Side-chain replacements in a minibinder against a DUF6894 protein

A surface that mixes charged groups with oily patches poses a chemical problem: a binder must cover the patches while compensating every polar group that loses its water. The DUF6894 domain-containing protein from Hyphomicrobiales presents such a surface to the 84-residue minibinder followed here. All structures and effects on binding are computed predictions, not measurements.

Target sequence: MPRFFFDTDDGNFRNLDDEGFELLSIEAARIEALDALPDMARNKLPAQDHRTYSVRVRDEAGTVVYSATLDLVGEWHIPRAGS

Starting binder: MEEYLVKLKLKDGTEIEGRLRMRGEDSASLKFRNGNKYYSIDSNGKIEENRSRIYQSSFKSKEEVISFIKSQKEVLEVTVEVLQ

Predicted structure:
């Protein structure tokens, strides 16, 4: 089975995957990457209105074959502190 | 690269273990497992089952991880061993 490496960034910490996982296909790797985004968001919700969570999938050659990003963008529609 | 085995004893008598991995000054990651399932500790200290096996809780240092774990009401004991 091909092996894929998953690099993650939750806005504070980057994790470079040197272990990887054997998966049936590149589509299986894509699904795994997409499933990781909710895990990251659940565990690292910010106090701020903006946060980016990302996952990059690398193959054994080191080529990035897939990536996905989840963006939190909040906006106040009333005046806030400092106004 | 430093790796540690982190063993927890919970108040209900449960014992679980995880791997803590240090990469330089800016990365410590921790992942617990039980069979084929993976777990992480969320920001409220709750142990949650992950949707994927790739997510790991991230911290700035080993000391931050240990302090965080020891502060949880469910945890009686924490043991940390160097793996090599």
């Amino acid at each position: 089975m091909p092996r894929f490496f998953f690099d993650t960034d939750d806005g504070n910490f980057r994790n470079l995957d040197d272990e990887g996982f054997e998966l049936l296909s590149i589509e299986a790797a894509r699904i795994e990457a997409l499933d990781a985004l909710p895990d990251m968001a659940r565990n690292k919700l910010p106090a701020q209105d903006h946060r980016t969570y990302s996952v990059r999938v690398r193959d054994e050659a080191g080529t990035v074959v897939y990536s996905a990003t989840l963006d939190l963008v909040g906006e106040w529609h009333i005046p806030r502190a400092g106004s | 690269m430093e790796e540690y085995l982190v063993k927890l004893k919970l108040k209900d008598g449960t014992e679980i273990e995880g791997r803590l991995r240090m990469r330089g000054e800016d990365s410590a990651s921790l992942k617990f497992r039980n069979g084929n399932k993976y777990y992480s500790i969320d920001s409220n200290g709750k142990i949650e089952e992950n949707r994927s096996r790739i997510y790991q809780s991230s911290f700035k240092s080993k000391e931050e991880v240990i302090s965080f774990i020891k502060s949880q009401k469910e945890v009686l004991e924490v043991t940390v061993e160097v793996l090599q």

In the starting model, the binder loop from N50 to Y55 lies along the target helix bearing E32, D39 and R42, while binder R21 and R23 form salt bridges with target D18. Each candidate makes one replacement in the baseline, meaning the best binder so far.

The first candidate is E49L, at a strand position whose backbone hydrogen-bonds to target R42. Once leucine is introduced, the design becomes a weaker binder in the prediction. No reliable bound arrangement emerges, and a contact made through the backbone does not explain why the side chain matters.

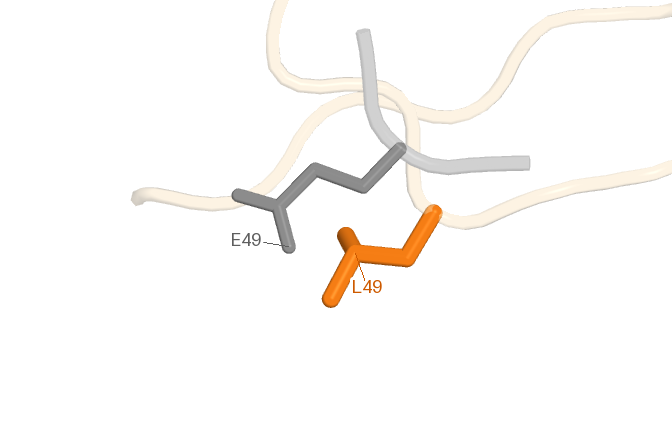
E49L is overlaid on the baseline pose, with the old side chain gray and the new one orange; target residues, blue in close-ups, are too distant to appear. Only one of the repeated predictions is pictured each time, with dashes for its possible hydrogen bonds; only those that persist from model to model count as bonds in the text.

S52V alters a loop serine that rests against target D35 and A36 and hydrogen-bonds to D39 through both backbone and side chain. With valine, the binder is predicted to hold the target less firmly. Its placement is uncertain, but losing the hydroxyl that serves D39 is a plausible cause.

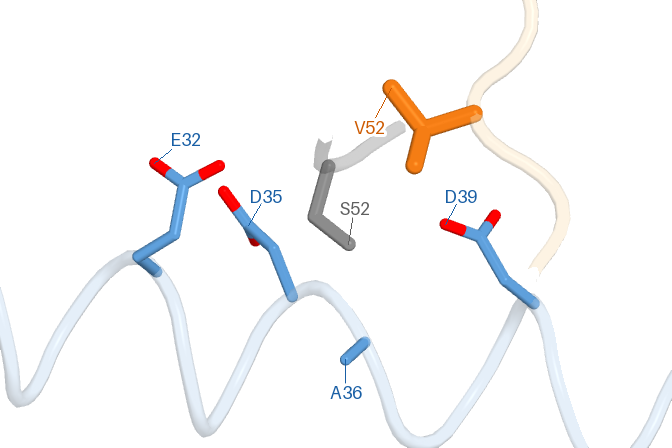
S52V is overlaid on the baseline pose beside target E32, D35, A36 and D39.

S29V changes a strand serine that only grazes target N15. This variant is expected to keep roughly the baseline's affinity. The serine probably contributes little, although the new complex cannot be modeled with confidence.

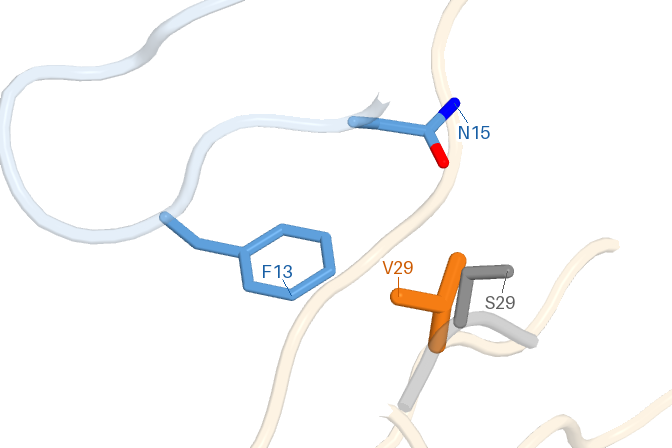
S29V is shown with target F13 and N15.

V82I enlarges a strand residue that has no persistent contact with the target. The modeled complex suggests that binding is essentially unchanged. Isoleucine also stays clear of the target, so its extra carbon presumably has nothing to engage.

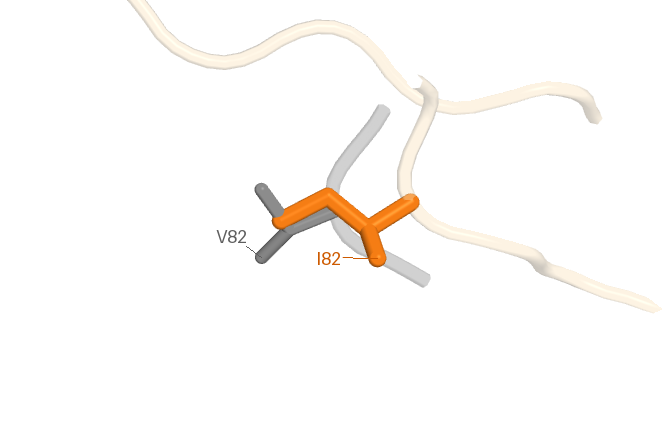
V82I is shown with no target residue nearby.

E49D shortens the glutamate whose backbone bonds to target R42, while keeping its charge. The variant is predicted to perform worse than the baseline, and its position on the target is unresolved. Since leucine also loses ground, glutamate's length and charge may both matter.

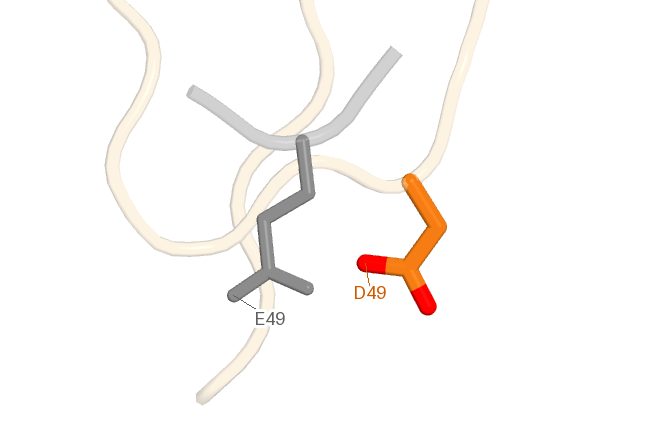
E49D is overlaid on the baseline pose, with no target residue in range.

S52N puts an amide in place of the hydroxyl that bonds to target D39. Predicted affinity falls, and no dependable complex results. Asparagine can donate hydrogen bonds but, like valine, is larger than serine, suggesting that this spot against the helix needs a small donor.

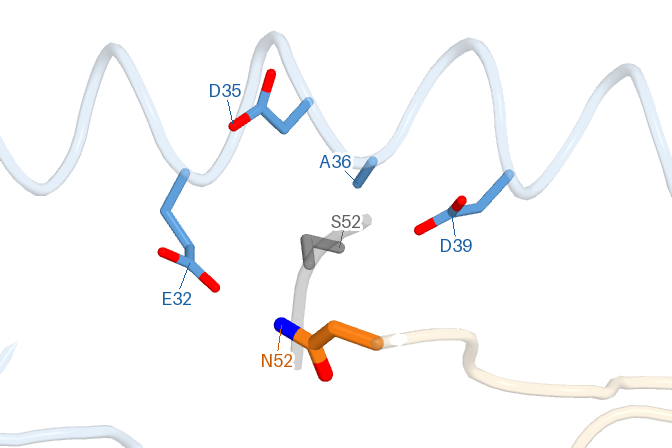
S52N is overlaid on the baseline pose near target E32, D35, A36 and D39.

E48R reverses the charge of a strand residue lying against target R42. Once it is introduced, the design becomes a tighter binder in the model, and E48R is carried forward. The arginine still touches R42 despite their like charges. Elsewhere, binder Y55 gains a hydrogen bond to target N43, and binder R53 loses contact with target F21. Local charge pairing does not explain the gain; removing an acid may help against a generally acidic target.

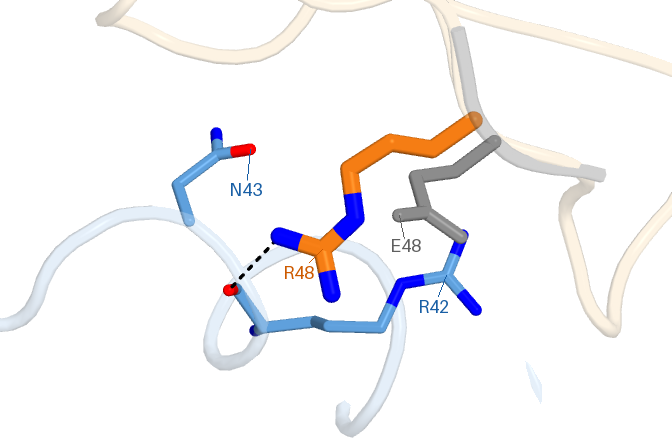
E48R is shown with target R42 and N43.

R19K exchanges one basic side chain for another where a binder strand brushes target E19. With lysine, the binder is predicted to hold about as firmly, so R19 stays. Lysine does form a salt bridge with E19, but competition from water may leave that pair worth little.

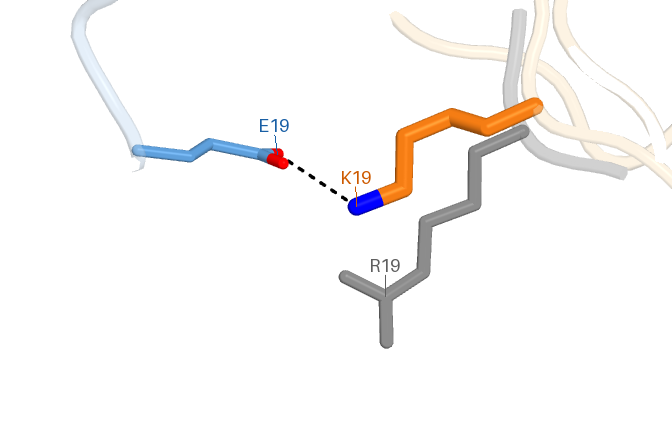
R19K is shown beside target E19.

N50R lengthens a loop residue that sits against target D39. This variant is expected to lose a great deal of affinity. It has no trustworthy docked structure, but arginine may simply be too large here, however attractive the neighboring acid looks.

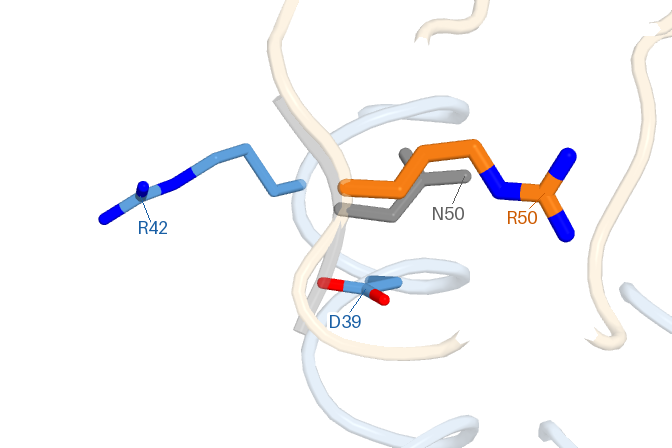
N50R is shown with target D39 and R42.

R48Q neutralizes the binder arginine next to target R42. The modeled complex suggests little change in binding, and the baseline keeps R48. Glutamine still touches R42. Binder R51 and R53 gain packing against target D35 and F21, respectively, while hydrogen bonds from binder S52 to target D39 and binder Y55 to target N43 disappear. Because glutamine does about as well as arginine, the earlier gain probably comes from removing glutamate.

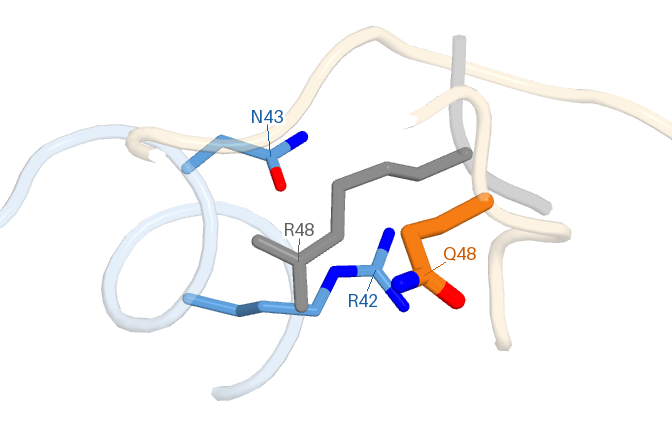
R48Q is shown with target R42 and N43.

S43A removes the hydroxyl from a loop serine in faint contact with target N43 and K44. The variant performs better than the baseline in the prediction and takes its place. Alanine settles against target N43 and L45, and binder R51 regains contact with target D35. A methyl group likely suits the oily leucine better than a hydroxyl does.

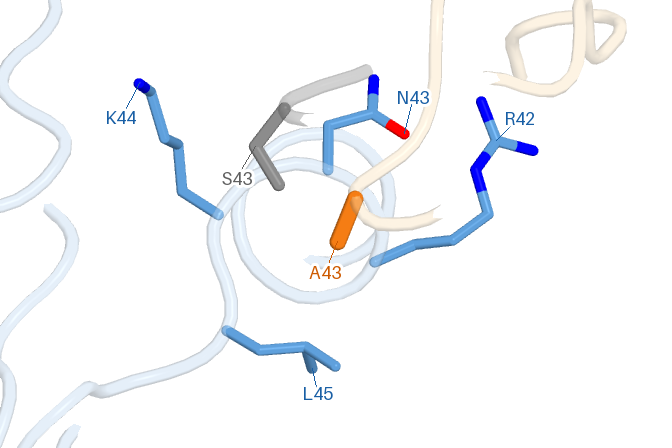
S43A is shown with target R42, N43, K44 and L45.

D42Y puts an aromatic ring on a strand where aspartate lightly touches target R42 and N43. Computed affinity falls sharply. The new contacts cannot be assigned reliably; the ring may crowd the helix, or the lost charge may matter.

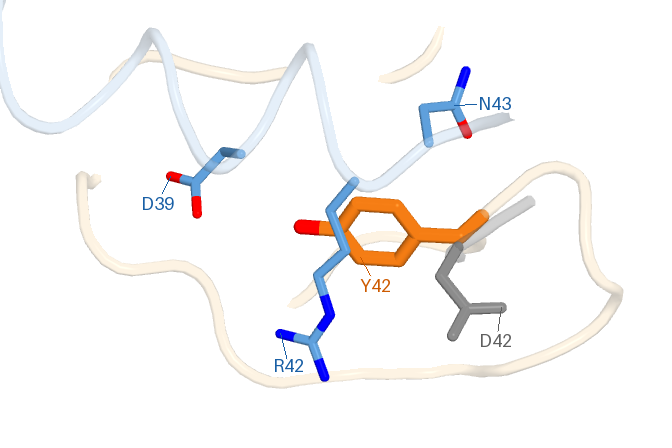
D42Y is shown with target D39, R42 and N43.

I54Y changes the loop isoleucine nestled among target F6, F21, E32 and A36. Once tyrosine is introduced, the design is predicted to be a far weaker binder, with no well-defined placement. This largely nonpolar patch probably cannot accommodate a bigger ring with a polar tip.

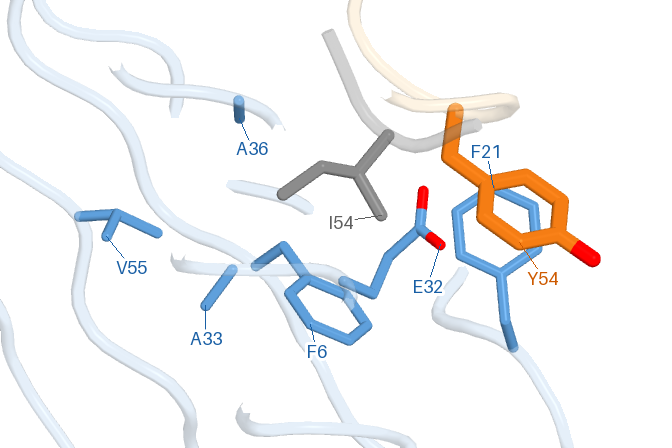
I54Y is shown with target F6, F21, E32, A33, A36 and V55.

N50A trims the asparagine that, in the current baseline, touches target D39 and hydrogen-bonds to R42. With alanine, the binder is expected to hold the target much less firmly, and its bound geometry is unclear. As both a longer and a shorter residue fare badly, asparagine's particular size and hydrogen bonding seem important.

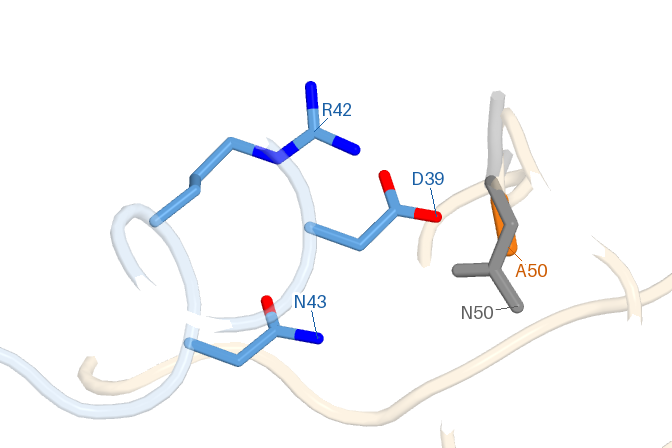
N50A is shown with target D39, R42 and N43.

Q56Y replaces a loop glutamine that skims target N15. This variant is predicted to lose affinity. Tyrosine makes only glancing contact with target N15 and E19, while binder Y55 and S58 gain hydrogen bonds to target D10 and binder R53 meets target F21. These added contacts leave the loss unexplained.

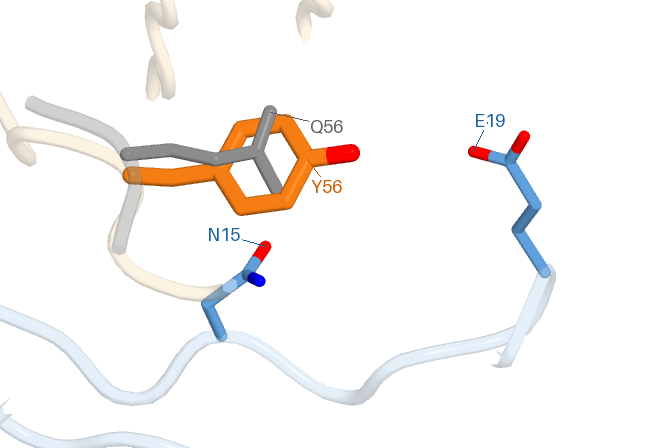
Q56Y is shown with target N15 and E19.

Y55H shrinks the loop ring that lies across target D39, M40 and N43. The modeled complex suggests that this greatly loosens binding. Histidine keeps those neighbors and hydrogen-bonds to N43, and binder R53 again reaches target F21. The contacts alone do not account for the drop, but a smaller, more polar ring may cover the methionine less well.

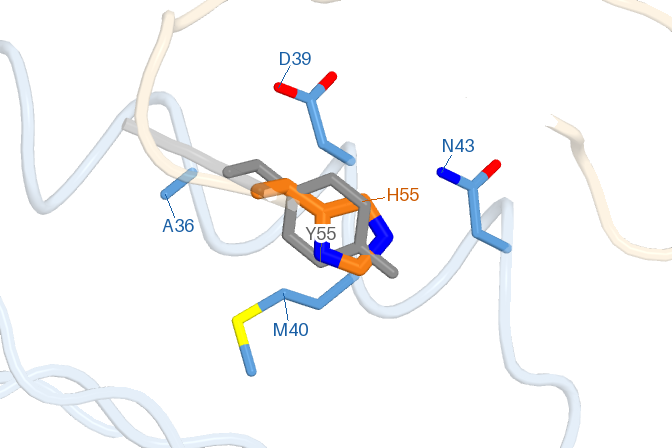
Y55H is shown with target A36, D39, M40 and N43.

S57E places a longer, acidic side chain on a strand where serine just reaches target N43. The variant is predicted to perform far better than the baseline, and the replacement is kept. Glutamate lies against target N43 and K44 and forms a salt bridge with the lysine. Binder I41 gains a backbone hydrogen bond to target N43, and binder R53 contacts target F21. The likely advantage is reach, which lets one side chain supply both packing and charge pairing.

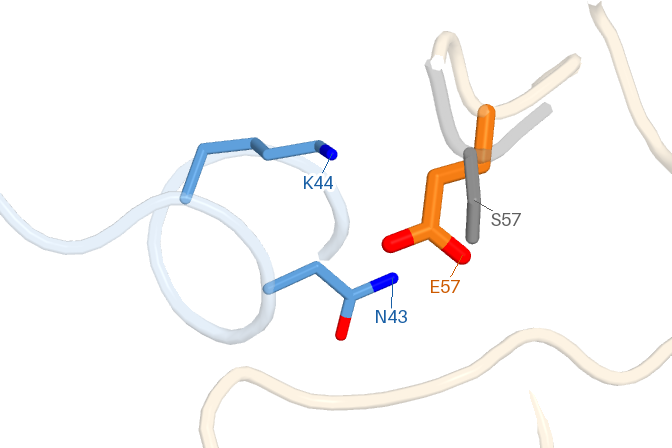
S57E is shown with target N43 and K44.

The best design of the series combines S43A, E48R and S57E. It is predicted to bind far better than the start, and its interface is modeled with confidence.

Final binder: MEEYLVKLKLKDGTEIEGRLRMRGEDSASLKFRNGNKYYSIDANGKIRENRSRIYQESFKSKEEVISFIKSQKEVLEVTVEVLQ

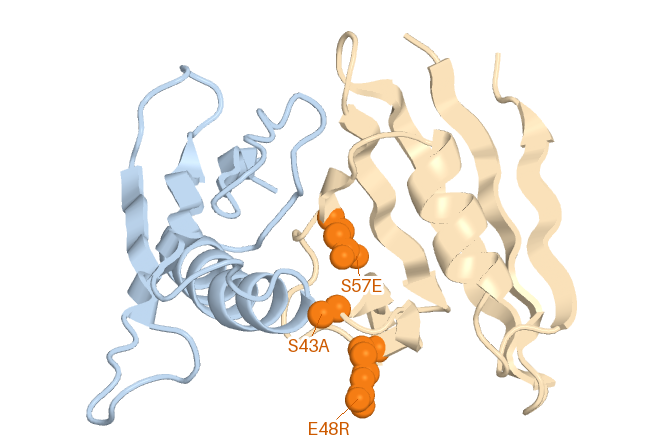
The final complex is shown with the target pale blue, the binder pale orange and the side chains changed by S43A, E48R and S57E as orange spheres.

For this target, the predictions favor a closely fitted binder loop: asparagine at 50 beside target D39 and R42, a small hydroxyl at 52 for target D39, an aliphatic branch at 54 against target F6 and F21, and tyrosine at 55 over target M40. Around that loop they favor alanine at 43 against target L45, glutamate at 57 for target K44, and arginine or glutamine over glutamate at 48, with binder D42 and E49 retained. Binder R21, R23, R51 and R53 pair with target acids in the final model, though no candidate tests them.

The predictions discourage enlarging binder positions 50, 52 or 54, shrinking 50 or 55, and placing tyrosine at 42 or 56. The replacements tried at 19, 29 and 82 make little difference. An added hydrogen bond or salt bridge does not by itself improve predicted binding; the side chain's size and polarity apparently must suit its surroundings too.